The target is acetylglutamate kinase from the Terrabacteria group, possibly a single domain of it.

Target sequence: MVIISIAAASPDLEATTNRLLRNAPDFARLFNHFYGSRVASKFEQLLTDHLVIAADLVNAAKSGNSQAAAVAEKRWYTNADEIVHFLNCINPYWTSKHMREMWYEHLALTKAEAVARLNKDFEEDIAIFDKIEKQALMMADSFSNGIIRQFCL

Starting binder sequence: SPILVRLFFASIFINYFIMRLESTIYEIDLIIEILKKESDEENKEEIKKLIKILEVIKKIIEQIIKKYEQQKEIIRKLIDELEEEEAQ

Computed backbone of the complex, before any changes:
């Protein structure tokens, strides 16, 4: 019995969440330029909720509370549906079908990476991050194309 | 400009990538600290091997972060130049 337990090293979820929350203001600044402050504030709130719910999901999974994790995951997909609806309302080139497919894939990949990290499988974490990176660049293209088309840039 | 819009979104997602990778490094460092504290004569060589593996993984992540930091700086300079041109 010389196997080392890595189980106690949990991610510092509060520090991670705080760092990720800095992204919501950057999105809001860009949206404020094209859509004004009311739209930008709503989008910032939706993204902030998105990150907070993700943290709740990871906390529930880390504590072994499968019921709380299921509730948080349902809230997370409900928030994604709200984001998709909001985006389609402000820009018709961000179609509901395309946006939902991208946001749902983003959620599934993010959950898969969180599970790998909770299992201390950092090689798998990096492999999933490669997929997250590619999917997120497709999201960046989709956001860009919608704005370019709507404003005739 | 369409290029400015693309550069803005690229910058946002690159910042996101860097922050996620930095979070992974933080967690690896915490695990290395725990492994050092759990070391004894019975498991000493196993711990040494695990720490070496984790440090290799950390170095790979640091190289990825370095490449993204360089790309972020290039994007920032391009955005600044294009915004100056559009203001004229």
């Amino acid at each position: 019995m010389v196997i080392i337990s890595i189980a106690a090293a949990s991610p510092d979820l509060e520090a991670t969440t705080n760092r990720l929350l800095r992204n919501a203001p950057d999105f809001a600044r860009l949206f404020n330029h094209f859509y004004g402050s009311r739209v930008a504030s709503k989008f910032e709130q939706l993204l902030t909720d998105h990150l907070v719910i993700a943290a709740d999901l990871v906390n529930a999974a880390k504590s072994g509370n499968s019921q709380a994790a299921a509730v948080a995951e349902k809230r997370w997909y409900t928030n994604a549906d709200e984001i998709v609806h909001f985006l389609n309302c402000i820009n018709p080139y961000w179609t509901s079908k395309h946006m939902r497919e991208m946001w749902y894939e983003h959620l599934a990949l993010t959950k898969a990476e969180a599970v790998a990290r909770l299992n201390k499988d950092f090689e798998e974490d990096i492999a999933i991050f490669d997929k997250i990176e590619k999917q997120a660049l497709m999201m960046a293209d989709s956001f860009s194309n919608g704005i370019i088309r709507q404003f005739c840039l | 400009s369409p290029i400015l819009v693309r550069l803005f979104f690229a910058s946002i997602f690159i910042n996101y990538f860097i922050m996620r990778l930095e979070s992974t490094i933080y967690e690896i460092d915490l695990i290395i600290e725990i492994l050092k504290k759990e070391s004894d004569e019975e498991n000493k060589e196993e711990i040494k091997k695990l720490i070496k593996i984790l440090e290799v993984i950390k170095k790979i992540i640091e190289q990825i972060i370095k490449k993204y930091e360089q790309q972020k700086e290039i994007i920032r300079k391009l955005i600044d130049e294009l915004e100056e041109e559009e203001a004229q």

Every structure and every effect on binding described here comes from computation, not experiment.

## Step 1: positions 12 and 13

In the binder's first helix, Ile12 packs against target Asp26 and Phe27, and Phe13 against target Phe27, Ala136, Met139, Ala140 and Phe143. Should you prioritize p.Ile12Met + p.Phe13Leu when choosing binders to make?

There is no particular reason to; predicted binding is about the same, and the starting design remains the running best. Met12 keeps Phe27, while Leu13 rests on Ala136 and Leu137. New polar contacts elsewhere may offset the lost packing.

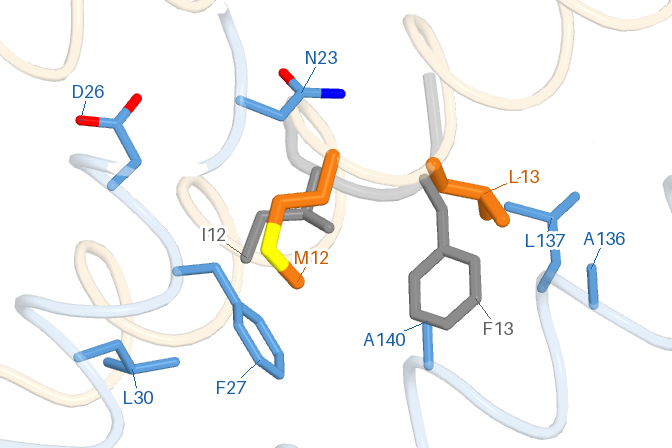
The mutations p.Ile12Met + p.Phe13Leu near target Phe27, Ala136 and Leu137, with old side chains gray, new ones orange and target residues blue. Here and below, any dashes link polar atoms that lie close in one sampled model; a bond that most other predictions lack is treated as absent in the text.

## Step 2: positions 13 and 57

Binder Phe13 still fills its hydrophobic site, while Ile57, in the second helix, only grazes target Glu123 and Ile126. Does p.Phe13Ala + p.Ile57Tyr raise predicted binding?

It does, and this becomes the running best. Ala13 merely brushes target Leu137, but Tyr57 packs against Glu123 and Ile126. The ring's longer reach may help, though neither mutation is tested alone.

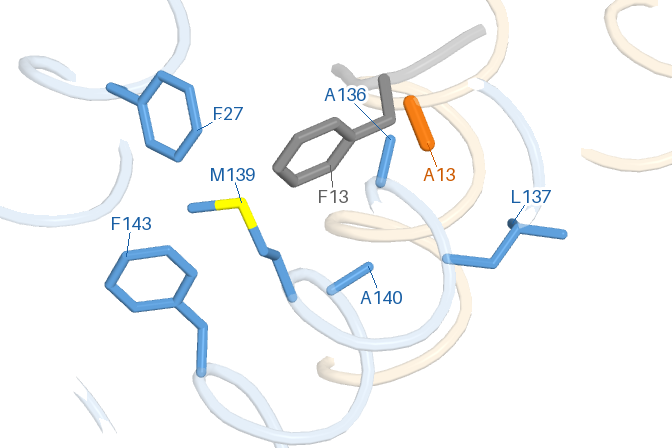
The mutation p.Phe13Ala amid target Phe27, Ala136, Leu137 and Phe143.

## Step 3: positions 22 and 23

In the binder's first helix, Glu22 has no lasting target contact, while Ser23 touches target Met1 and hydrogen-bonds to Arg117. How does p.Glu22Asn + p.Ser23Glu alter the interaction?

The predicted interaction is enhanced, and both mutations are carried forward. Asn22 stays uninvolved, while Glu23 forms a salt bridge with Arg117, a plausible but unisolated source of the gain. Binder Thr24 also gains a hydrogen bond to target Asp125, while binder Tyr26 leaves target Asp12.

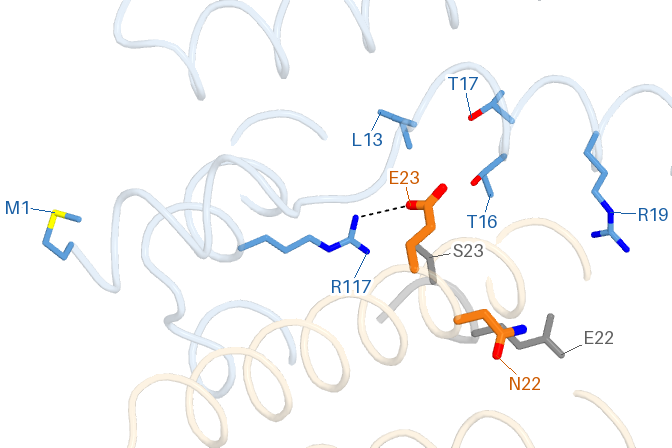
The mutations p.Glu22Asn + p.Ser23Glu with target Met1, Arg19 and Arg117.

## Step 4: positions 16 and 68

Binder Tyr16 lightly touches target His106, Thr110 and Ile132. Tyr68, in the second helix, packs against and hydrogen-bonds to target Glu133. Is p.Tyr16Arg + p.Tyr68Asn expected to bind more tightly than the running best?

No; predicted binding is far weaker. The binder cannot be placed reliably, so there are no new contacts to interpret, and this step alone cannot separate the mutations.

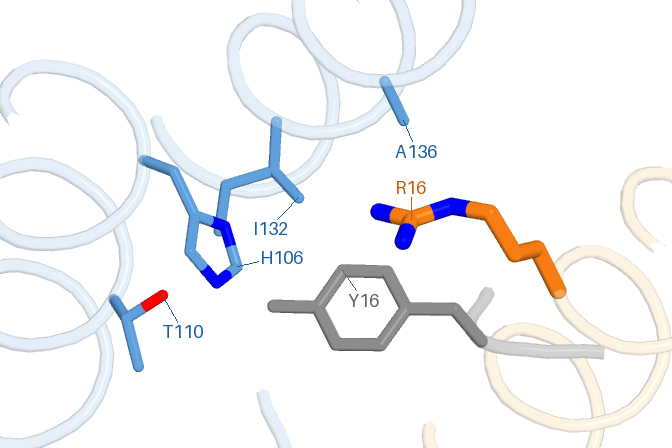
The mutation p.Tyr16Arg beside target His106, Thr110 and Ile132.

## Step 5: position 68

Binder Tyr68 retains its packing and hydrogen bond with target Glu133. Does p.Tyr68Leu make the association less stable?

Yes, the modelled association becomes much less stable. Leu68 hardly reaches Glu133, and the binder shifts. A purely hydrophobic side chain may be ill-suited beside this carboxylate.

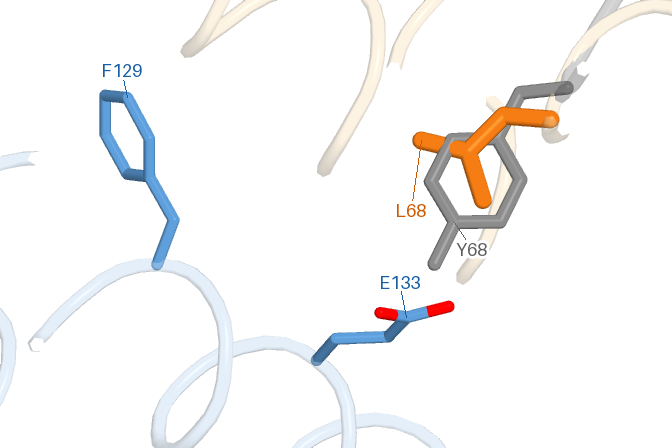
The mutation p.Tyr68Leu near target Phe129 and Glu133.

## Step 6: position 35

Leu35, in the binder's first helix, has no consistent contact with the target. Does p.Leu35Ile hurt binding?

No, predicted binding is essentially unchanged, and the running best stays. Although the binder shifts, Ile35 also remains off the interface, probably explaining why the swap matters little.

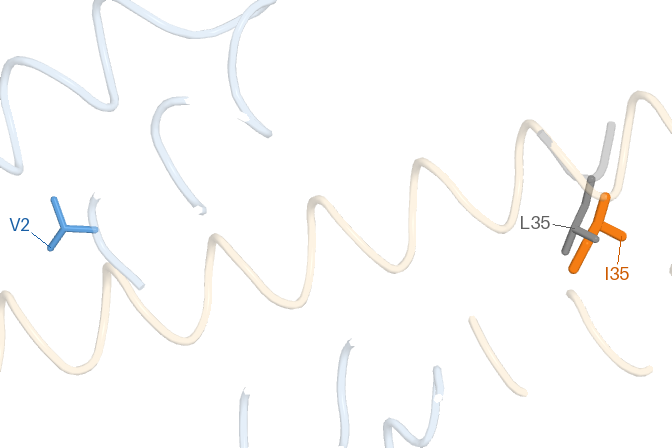
The mutation p.Leu35Ile with target Val2.

## Step 7: position 1

Ser1, in the loop at the binder's tip, just brushes target Leu153. Does p.Ser1Ile deserve priority?

No, deprioritize it; predicted binding falls. Ile1 finds no lasting partner. The contacts explain little here, though serine may cap the start of the helix better.

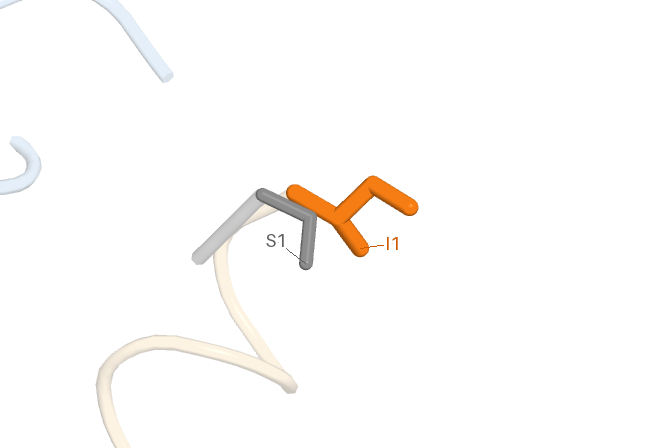
The mutation p.Ser1Ile, with no target residue near enough to draw.

## Step 8: positions 8 and 16

Binder Phe8 rests on target Leu30, and Tyr16 grazes target His106, Thr110 and Ile132. Would you say p.Phe8Tyr + p.Tyr16Phe raises predicted binding?

It doesn't; it lowers it. Tyr8 adds target Asp26 to its contacts and Phe16 packs against Ile132, but binder Thr24 loses its hydrogen bond to target Asp125. That loss may outweigh the added packing; either mutation could be responsible.

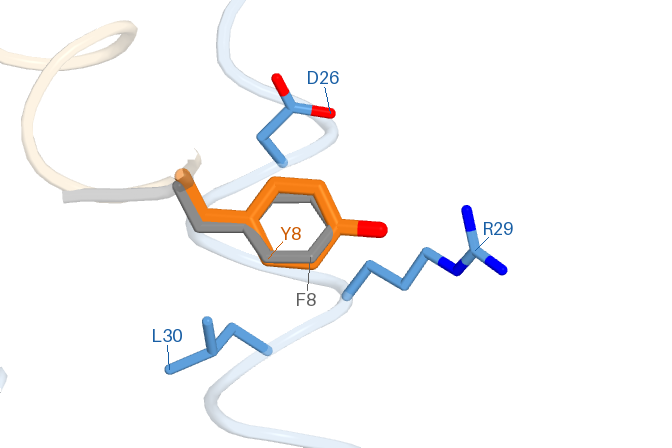
The mutation p.Phe8Tyr beside target Asp26, Arg29 and Leu30.

## Step 9: position 68

Binder Tyr68 still leans on target Glu133 and hydrogen-bonds to it. What does p.Tyr68Asn alone do to the interaction?

The predicted interaction is enhanced, giving a new running best. Asn68 scarcely touches Glu133, so the hydrogen bond appears dispensable. Binder Ala13 now packs against target Ala136, and Thr24 against target Phe129, while binder Phe17 trades target Ala136 and Leu137 for Ile132.

A small polar residue may permit this resettling while suiting Glu133 better than leucine does. The result also implicates Arg16 in the loss at step 4.

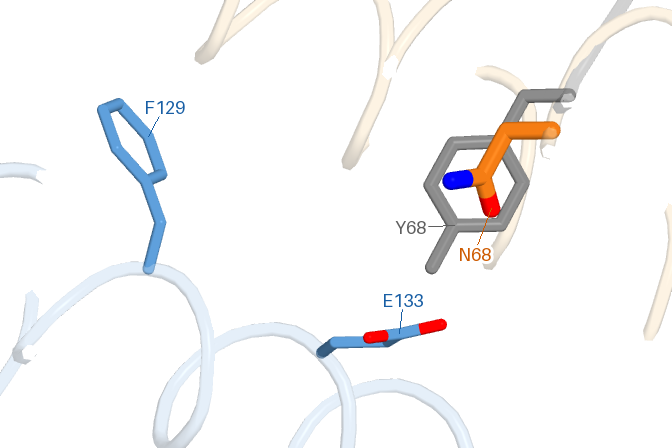
The mutation p.Tyr68Asn near target Phe129 and Glu133.

## Step 10: positions 54 and 71

In the binder's second helix, Leu54 packs against target Phe122, and Gln71 has no regular partner. Is p.Leu54Phe + p.Gln71Arg expected to bind more tightly than the running best?

No, predicted binding is essentially unchanged, and neither mutation is kept. Phe54 holds the same contact, and Arg71 forms a salt bridge with target Glu133. Such a bridge may barely repay the cost of displacing water.

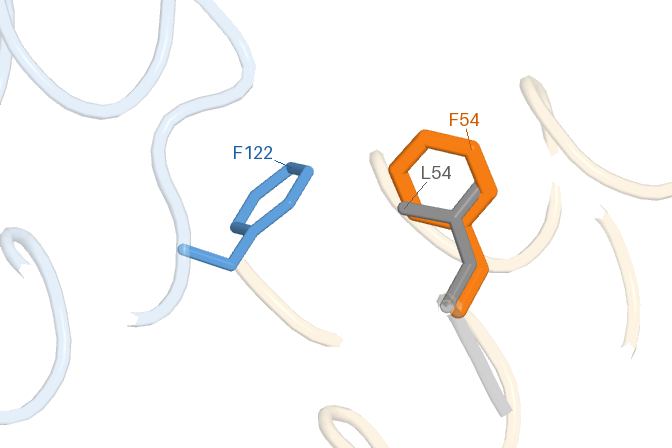
The mutation p.Leu54Phe beside target Phe122.

## Step 11: positions 21 and 60

Binder Leu21 sits against target Phe129, and binder Ile60 against target Ile126. Does p.Leu21Trp + p.Ile60Arg destabilize the association?

Yes, the computed association is far less stable. Trp21 spreads over target Asp125, Ile126 and Phe129, and Arg60 keeps Ile126 while forming a salt bridge with target Glu123. However, binder Ala13, Phe17 and Thr24 lose target Ala136, Ile132 and Asp125, respectively. Bulk from either mutation may disturb the neighboring fit.

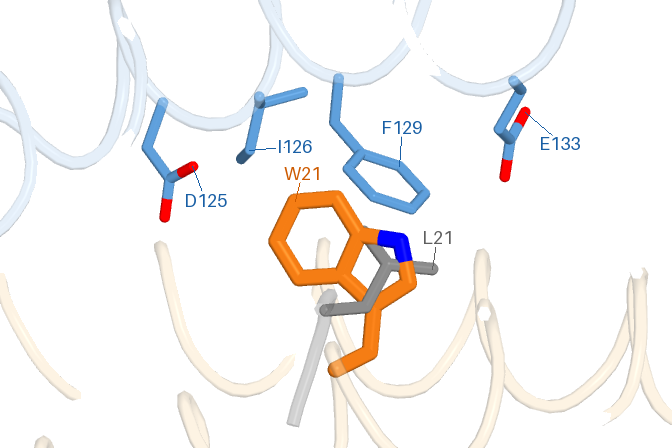
The mutation p.Leu21Trp among target Asp125, Ile126 and Phe129.

## Step 12: position 17

Phe17, midway along the binder's first helix, covers target Phe129, Ile132 and Glu133. Does p.Phe17Pro hurt binding?

Yes, it hurts predicted binding. Pro17 keeps Phe129 and Glu133 but cedes Ile132 to binder Tyr16, while binder Arg20 and Thr24 come away from Phe129. Proline offers less surface and lacks a backbone NH, so it probably costs both packing and helix regularity.

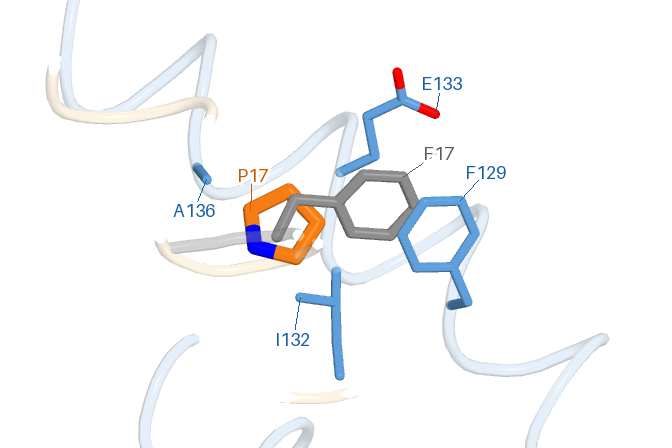
The mutation p.Phe17Pro facing target Phe129, Ile132 and Glu133.

## Step 13: position 9

Binder Phe9 nestles among target Leu30, Phe31, Ala140, Phe143, Ser144 and Ile147. Should you prioritize making p.Phe9Tyr?

No, deprioritize it; predicted binding falls sharply, and no dependable binding arrangement emerges. This largely hydrophobic pocket probably lacks room, or a suitable partner, for the added hydroxyl.

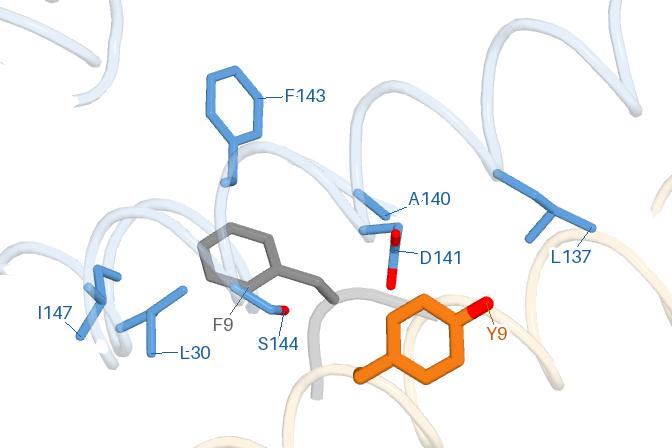
The mutation p.Phe9Tyr with target Leu30, Ala140, Phe143 and Ile147.

## Step 14: position 23

Binder Glu23 forms a salt bridge with target Arg117, despite lying near the like-charged target Glu113. Does p.Glu23Tyr raise predicted binding?

It doesn't; it lowers it greatly. Tyr23 packs against target Ile6, Thr16 and Arg19 instead, and binder Arg20 loses target Phe129. Both serine and glutamate engage Arg117, suggesting that this polar link is worth more than the ring's packing.

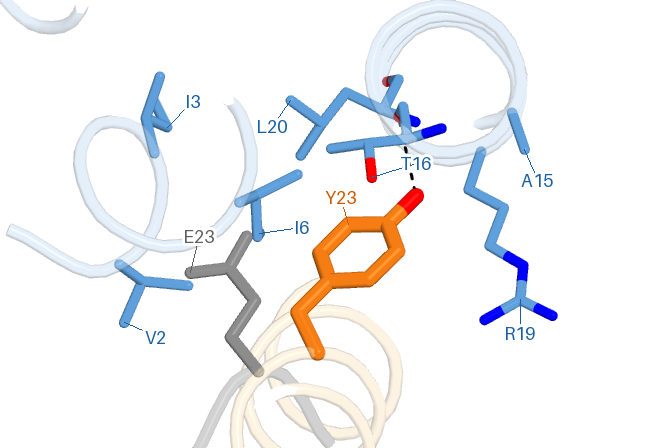
The mutation p.Glu23Tyr near target Ile6, Thr16 and Arg19.

## Step 15: position 13

Binder Ala13 lies against target Ala136. How does p.Ala13Asp change the interaction?

The predicted interaction is greatly diminished. Asp13 only skims target Leu137, the binder shifts, and binder Phe17 and Thr24 lose target Ile132 and Asp125, respectively. A site that accommodates phenylalanine, leucine and alanine probably rejects aspartate for its charge.

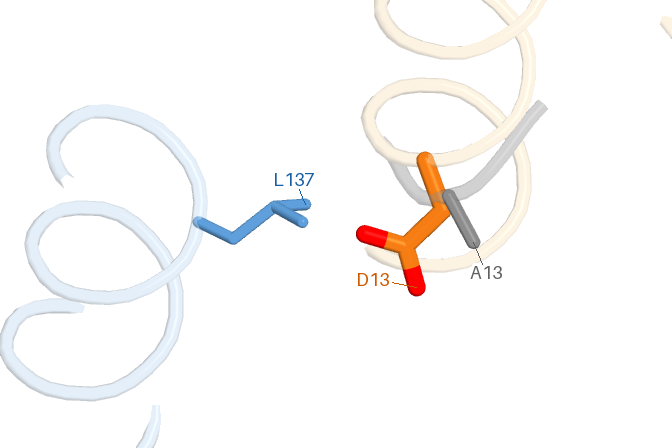
The mutation p.Ala13Asp near target Leu137, with the previous binder superimposed on the new pose.

## What the target wants

The best design overall comes from step 9 and carries p.Phe13Ala + p.Glu22Asn + p.Ser23Glu + p.Ile57Tyr + p.Tyr68Asn. Its interface is modelled with confidence, and its predicted binding is far better than the starting design's.

Final binder sequence: SPILVRLFFASIAINYFIMRLNETIYEIDLIIEILKKESDEENKEEIKKLIKILEVYKKIIEQIIKKNEQQKEIIRKLIDELEEEEAQ

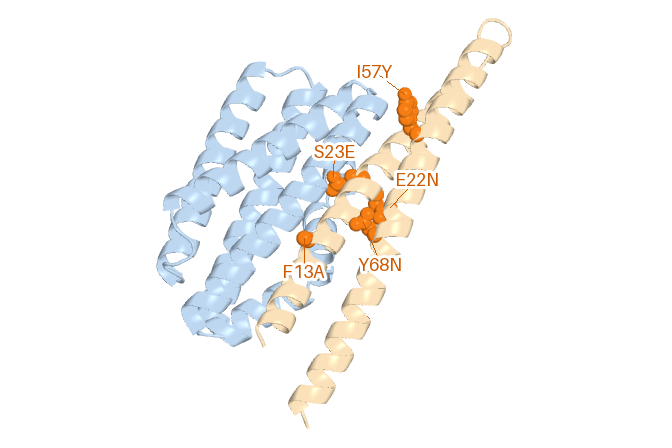
The final complex, with the target pale blue, the binder pale orange and side chains that differ from the start as orange spheres.

The predictions favor a hydrophobic face along the binder's first helix. Phe9 fills the pocket around target Leu30 and Phe143, supported by binder Val5, Phe8 and Ile12. Binder position 13 suits a nonpolar residue, with alanine sufficient alongside Tyr57, and binder Phe17 and Leu21 cover target Phe129. Farther along, binder Ile28, Ile31, Leu54, Tyr57, Ile60 and Ile61 enclose target Phe122 and Ile126.

The favored polar links join binder Glu23 to target Arg117, binder Arg20 to target Glu113, and binder Thr24 to target Asp125. At binder position 68, small, polar asparagine fares best.

The predictions argue against binder Ile1, Tyr9, Asp13, Pro17, Tyr23 and Leu68, probably Arg16, and the pairs Tyr8 with Phe16 and Trp21 with Arg60. Extra contacts alone are no reason to expect tighter binding, especially when established ones are lost.